Side-chain replacements in a minibinder against a putative Fis-like protein

The target was a putative Fis-like DNA-binding protein from Gammaproteobacteria.

Target sequence: MSIHNPDPPVDLLPATPLRDHVYETLRIYFHNLGGQAPSNLYDLVQREVEPPLLEIVMQFTRGNQTKAAAILGLNRGTLRKKLRQYGLS

Starting sequence of the 94-residue binder: SSMSKKDLEKALRKALRKIIKAFLKEVIKAFRRANNGDDDDDDDDDDDDDDLFGDDDDDADADLSADDIKALTKAFREVWSGFLEALAEAAADS

All structures and binding effects described here were predicted, not measured, and may be mistaken.

Round 1 made the replacements D68N and F76I in helix 3 of the binder. The starting design, which served as the first baseline, had no reliable placement on the target, so neither old residue had assignable contacts. The pair was predicted to be roughly neutral for binding and was not kept. Removing a charge and an aromatic ring left the placement just as uncertain.

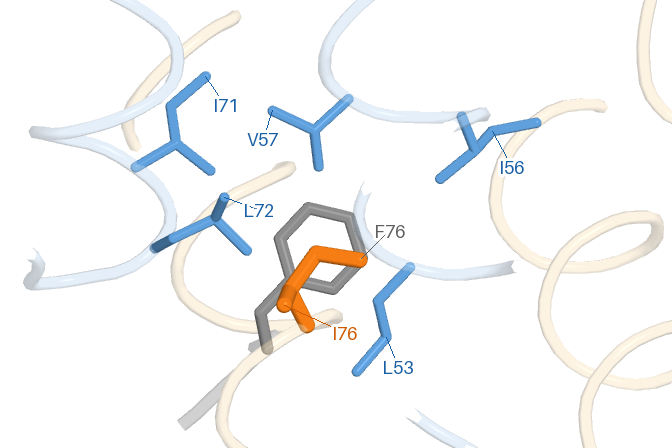
F76I, with the old side chain in gray, the new one in orange, and target L53, I56, V57, I71 and L72 in blue. Here and below, any dashes link polar atoms that lie close in one sampled model; the text counts only contacts that most of the models share.

Round 2 combined D58E in helix 2 with A86G in helix 3, again with no dependable contacts for the old residues. Predicted affinity improved, and the variant became the baseline. Binder E58 just reached target R62, while G86 grazed target R19, V22, Y23 and L26. Losing a methyl group may have let helix 3 approach more closely, but the longer acidic side chain could also have contributed.

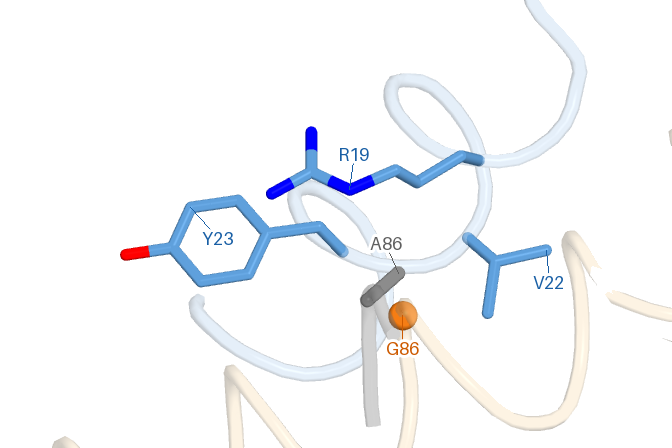
A86G beside target R19, V22 and Y23.

Round 3 introduced K10E and A22L in helix 1 and D57F in helix 2. None of the old residues touched the target consistently. Modelled binding went up against the baseline, and all three replacements were kept. The new side chains made no lasting contacts either, suggesting an indirect effect. Elsewhere, binder I19 gained packing against target V22, F76 met target F60, and F23 moved from target P14 to H21. Binder F53 and E78 lost target Q59 and L13, respectively.

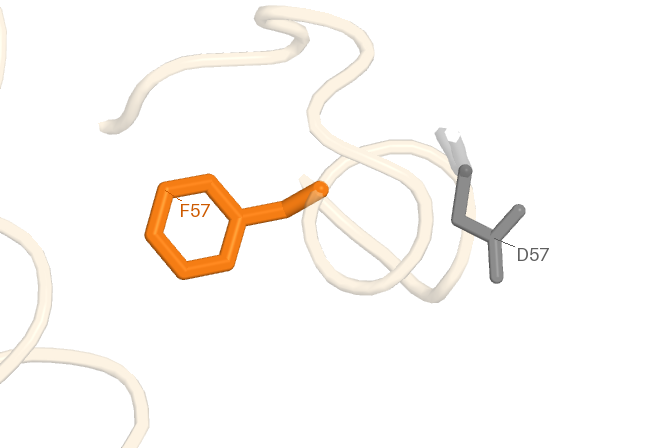
D57F, with the old binder overlaid on the new pose and no target residue near enough to draw.

Round 4 tested I19P in helix 1 and D61P in a loop. I19 had rested against target H21 and V22, and D61 against target R62. The pair was computed to stabilize binding and was carried forward. P19 retained the isoleucine's partners and added target T25, while P61 lay against target F60. The binder shifted, bringing its I20, L22 and F23 against target E48, H21 and V49, respectively, and giving up contacts that included a salt bridge from R17 to target E48. Proline restricts the backbone and can bend a helix, so either replacement may have favored a better-fitting shape.

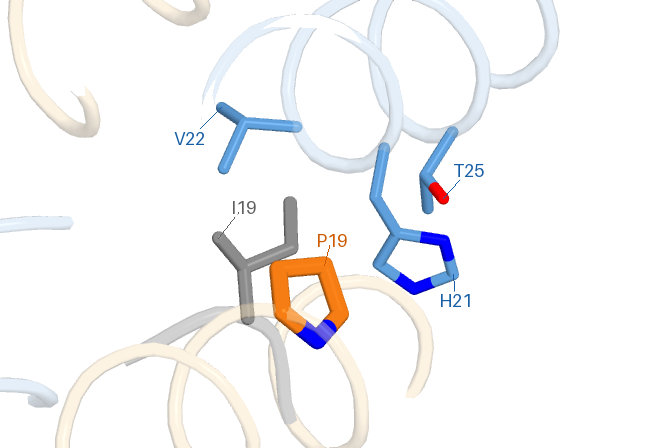
I19P near target H21, V22 and T25, with the old binder overlaid on the new pose.

Round 5 paired F23L with E89A. F23 had packed against target L18, V49 and L53; E89 had touched target Y23 and sat near the similarly charged target D11. Expected affinity was greatly reduced, and the baseline stood. L23 reached only target L18, whereas A89 still touched target Y23. The smaller leucine probably could not span the hydrophobic patch, a loss that outweighed any relief of charge repulsion.

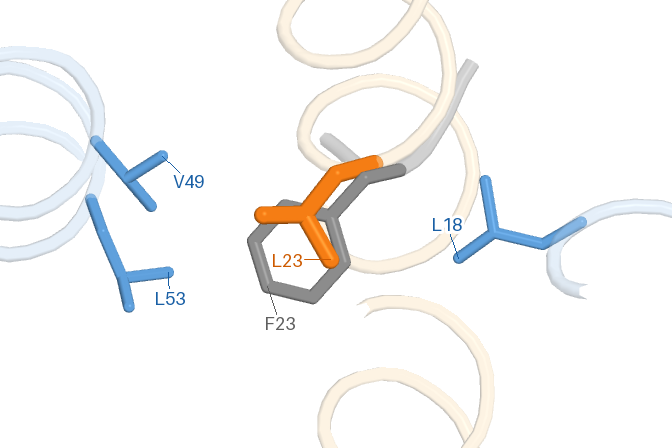
F23L with target L18, V49 and L53.

Round 6 made E9D and E85N. E9 had lain against target L44, and E85 had formed a salt bridge with target R19 while sitting near the acidic target D7. Predicted binding fell far below the baseline, and the pair was dropped. D9 kept its packing and added a hydrogen bond to target Y29, but the shorter, uncharged N85 hardly reached target R19. The missing salt bridge was a plausible cause, although it was not tested separately.

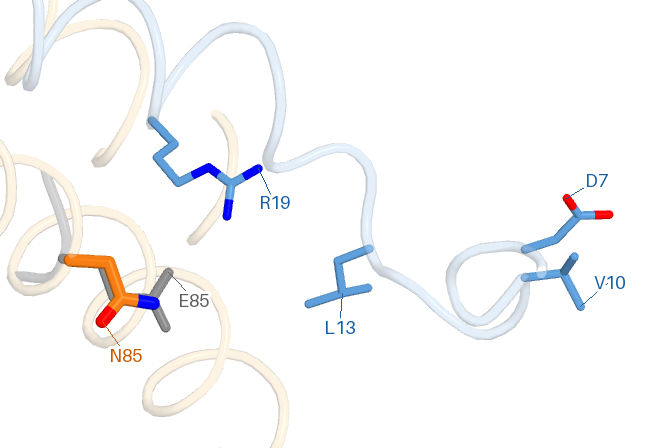
E85N with target D7, V10, L13 and R19.

Round 7 brought together L12F, F76V and S94Q. L12 had nestled among target Y29, L41 and L44, and F76 against target L53 and L72. The terminal S94 had touched target F30 and Q36 and hydrogen-bonded to the backbone of target A37. The set was predicted to be strongly destabilizing for binding and was discarded. The binder could no longer be placed reliably. Crowding at position 12 or a cavity at position 76 might have been responsible.

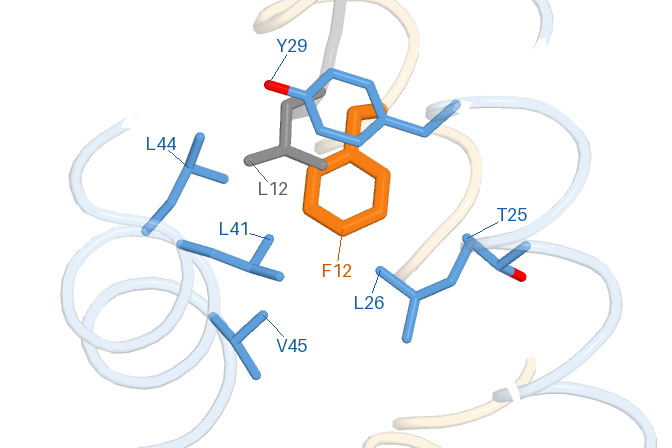
L12F among target T25, L26, Y29, L41, L44 and V45.

Round 8 tried L22G, F31H and V79Y. L22 had contacted target H21, F31 had covered target I56, V57, F60 and I71, and V79 had brushed target L18. Computed affinity dropped steeply, leaving the baseline in place. No dependable binding mode emerged. Polar histidine seemed a poor match for so hydrophobic a patch, though glycine could also have weakened helix 1, and tyrosine added considerable bulk.

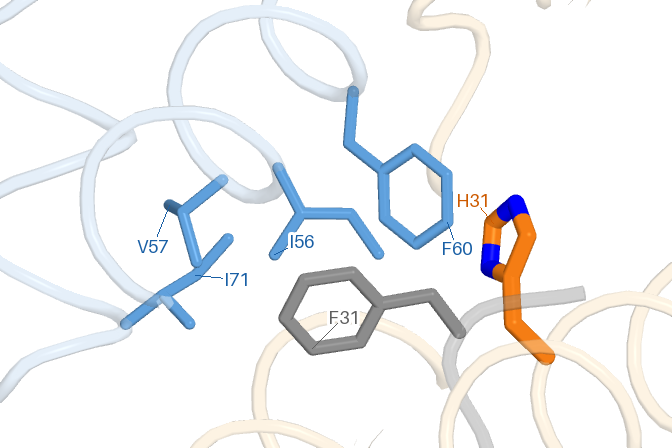
F31H facing target I56, V57, F60 and I71.

Round 9 combined K18P, F76R and L87F. K18 had leaned on target H21, F76 on target L53 and L72, and L87 on target L41, Y42 and V45. Modelled binding was far down on the baseline, and none of the three was kept. With the complex now uncertain, the possible causes included a second proline beside P19, a charge pressed against leucines, and an oversized ring at position 87.

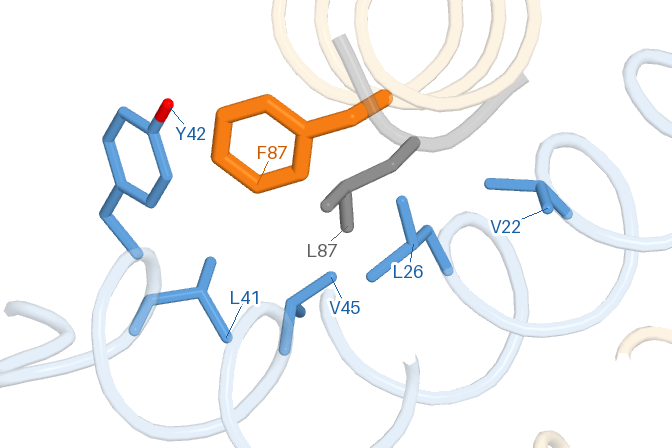
L87F among target V22, L26, L41, Y42 and V45.

Round 10 introduced L12M and R77F. L12 had packed with target Y29, L41 and L44, while R77 had no regular partner on the target. The pair was predicted to destabilize binding severely and was set aside. No trustworthy arrangement remained to explain why. Flexible methionine may have fitted less well than branched leucine, or the added phenylalanine may have disturbed the binder's own packing.

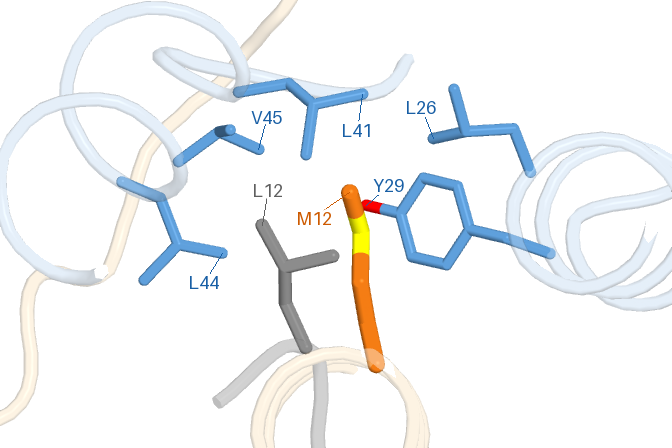
L12M with target L26, Y29, L41, L44 and V45.

Round 11 made F83I and D93E in helix 3. F83 had contacted target L18, V22, V45 and V49, and D93 had packed against and hydrogen-bonded to target Y23. Predicted affinity was much reduced, so the baseline was retained. E93 preserved the aspartate's interactions, but I83 lost target V45. The binder also shifted, undoing the contacts that its I20, L22 and F23 had gained in round 4. Loss of the aromatic ring seemed the likelier cause.

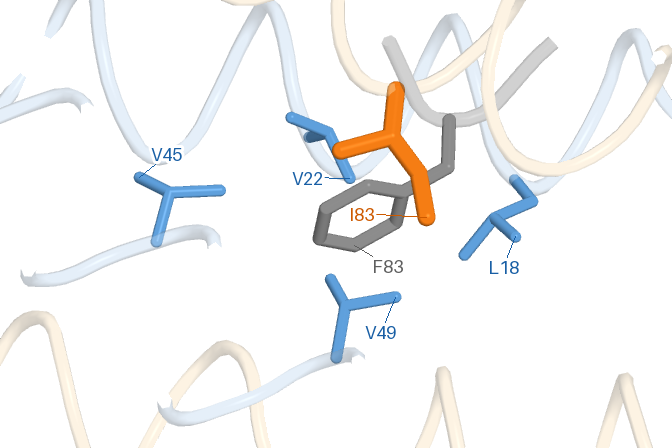
F83I with target L18, V22, V45 and V49.

Round 12 paired F76M with A90K. F76 had lain against target L53 and L72, and the small A90 against target Y23, L26 and F30. Computed binding sank far below the baseline, and the variant was rejected. Its position on the target was unresolved. A long, charged lysine probably fitted poorly in alanine's space, although losing the ring at position 76 may also have mattered.

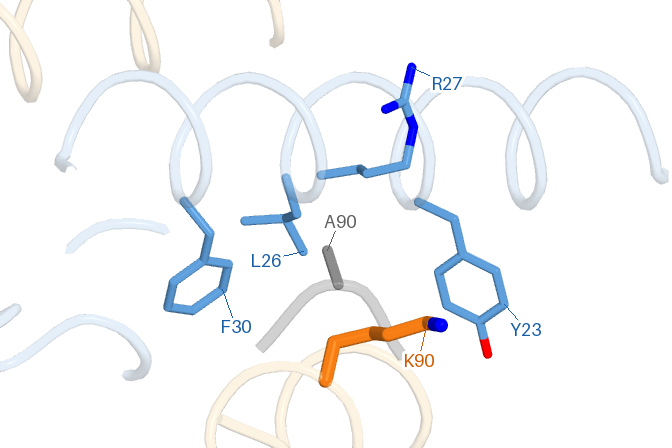
A90K beside target Y23, L26, R27 and F30.

Round 13 tested L64Q and F83Y. The loop residue L64 had touched target F60 and T61, with a hydrogen bond from its backbone to target K67. F83 had sat among target L18, V22, V45 and V49. The changes were modelled as highly destabilizing for binding and were not adopted. The variant had no well-defined placement. Both replacements put polar groups against largely nonpolar surfaces, where the cost of shedding water may have gone unrepaid.

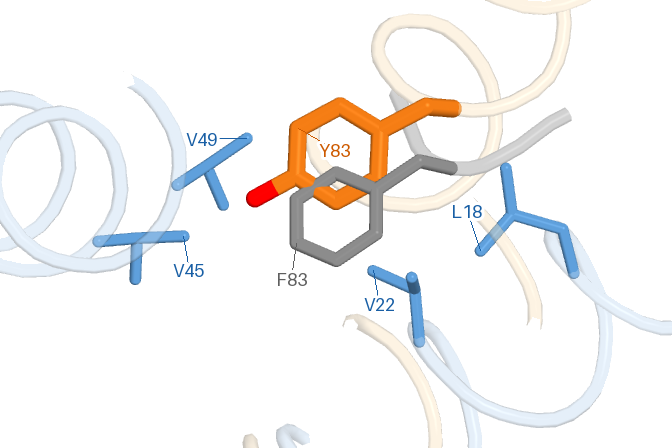
F83Y among target L18, V22, V45 and V49.

Round 14 made I28M, T73V and A88V. I28 had packed against target I56, T73 had hydrogen-bonded to the backbone of target A70, and A88 had grazed target Y42. Expected affinity fell sharply, and the baseline held. New contacts could not be assigned. Valine resembles threonine in shape but lacks its hydroxyl, so a lost hydrogen bond was one possible reason, alongside altered packing at the other sites.

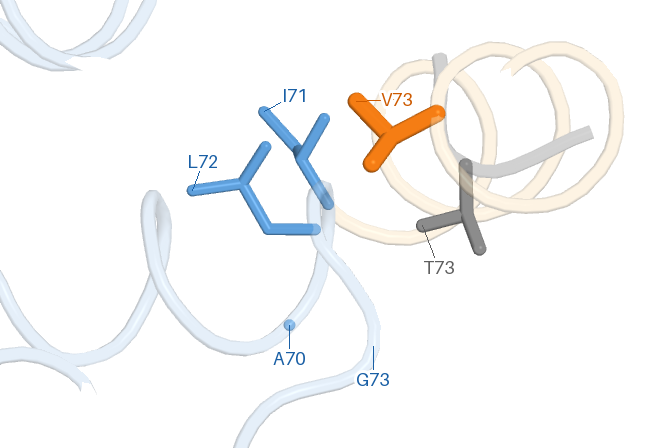
T73V near target A70, I71, L72 and G73, with the variant overlaid on the earlier pose.

Round 15 combined W80M and E85D. W80 had rested on target V49, and E85 had paired with target R19. Predicted binding was down by a wide margin against the baseline, and both changes were dropped. M80 only skimmed target L53. D85 still touched target R19 but formed no salt bridge, suggesting that glutamate's reach mattered as well as its charge. Either loss could have contributed.

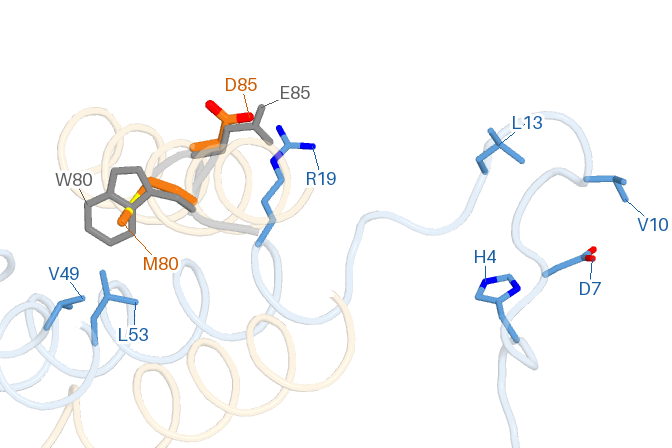
W80M and E85D with target residues including D7, R19, V49 and L53.

Round 16 changed adjacent residues with L87N and A88L. L87 had engaged target L41, Y42 and V45, whereas A88 had scarcely met target Y42. The pair was computed to destabilize binding greatly and was discarded. No reliable complex was obtained. Asparagine probably removed hydrophobic packing that a leucine one step around the helix, pointing in another direction, could not restore.

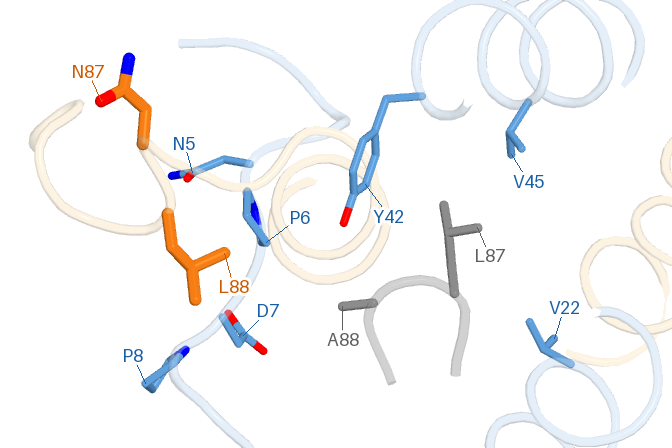
L87N and A88L near target residues including V22, Y42 and V45, with the variant overlaid on the earlier pose.

Round 17 tried W80L and S94N. W80 had contacted target V49, and S94 had met target F30, Q36 and the backbone of A37. Modelled affinity was heavily reduced, and the baseline remained. The binder lacked a settled position. Together with round 15, this hinted that position 80 benefited from a large ring, though neither round changed it alone.

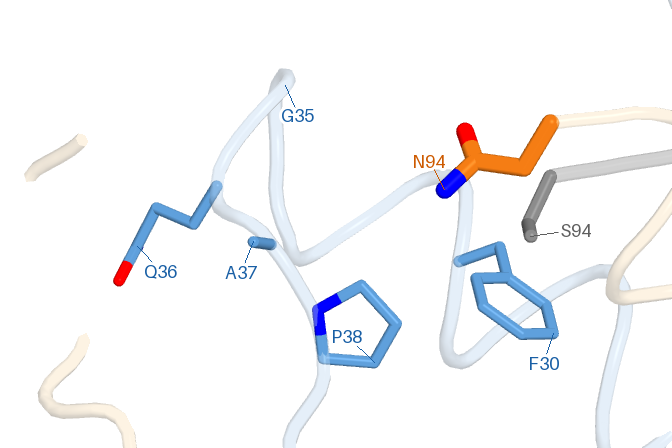
S94N beside target F30, G35, Q36, A37 and P38.

Round 18 introduced G82E and L84M in helix 3. G82 had lightly touched target R19, and L84 had made no persistent target contact. Predicted binding rose above the baseline, and both replacements were kept. E82 packed against and hydrogen-bonded to target T16, M84 reached target Y42, and binder A91 gained target F30. Either longer side chain may have helped by extending the interface. Binder S94 lost target Q36 and A37, as it also had in rounds 5, 6 and 15, so those contacts appeared dispensable.

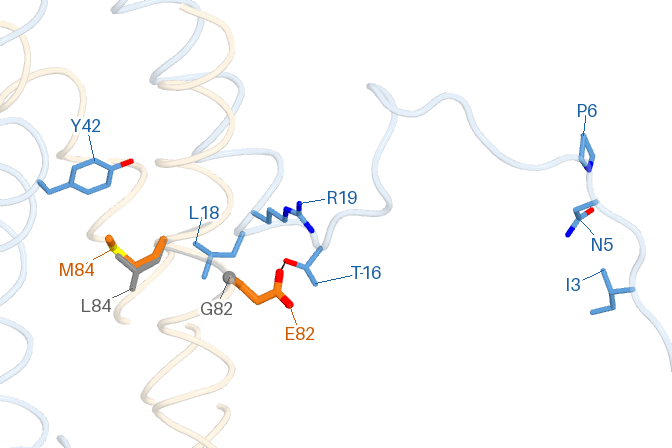
G82E and L84M with target residues including T16, R19 and Y42.

Round 19 paired P19A with A60M. P19 had packed against target H21 and T25, and the loop residue A60 against target F60. The pair was predicted to be strongly destabilizing for binding and was not kept. M60 still touched target F60, but A19 lost target T25. The binder shifted, separating its L12 from target L41 and its A15 from target Y29, and breaking the hydrogen bond from its L8 backbone to target Y29. Proline may therefore have helped position helix 1, although an effect of M60 could not be excluded.

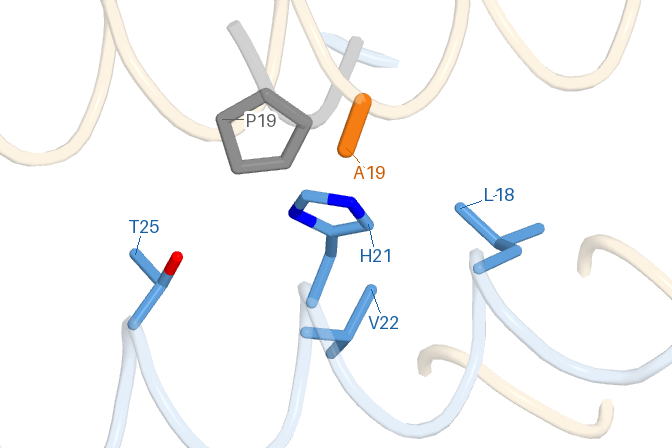
P19A with target L18, H21, V22 and T25.

The best design came from round 18. It carried K10E, I19P, A22L, D57F, D58E, D61P, G82E, L84M and A86G, had a confidently modelled interface, and was predicted to bind far better than the start.

Final sequence: SSMSKKDLEEALRKALRKPIKLFLKEVIKAFRRANNGDDDDDDDDDDDDDDLFGDDFEDAPADLSADDIKALTKAFREVWSEFMEGLAEAAADS

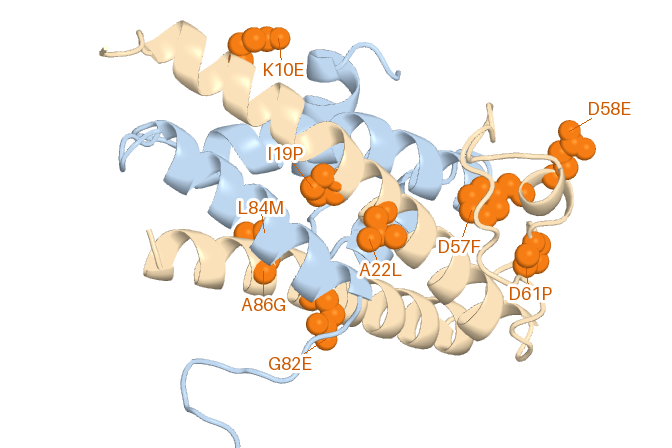
The final complex, with the target in pale blue, the binder in pale orange, and side chains that differ from the start as orange spheres.

For this target, the predictions favored a broad, closely fitted hydrophobic face built mainly from helices 1 and 3. Aromatic residues covered much of it: binder F23 on target L18, V49 and L53; F31 on target V57, F60 and I71; F76 on target L53 and L72; W80 on target V49; and F83 on target L18, V22, V45 and V49. Leucine suited binder positions 12 and 87, both near target L41, while small residues suited positions 86 and 90 and proline suited position 19. Around this core, the favored design had glutamates at 82 and 85 reaching target T16 and R19, methionine at 84 against target Y42, and threonine at 73 bonding to the target backbone.

Because replacements always came in groups, these preferences for individual positions remained inferences. Taken together, the predictions argued against shrinking the aromatic residues, enlarging the closely packed leucines, placing polar or charged groups on the hydrophobic face, and shortening or neutralizing the glutamate that paired with target R19.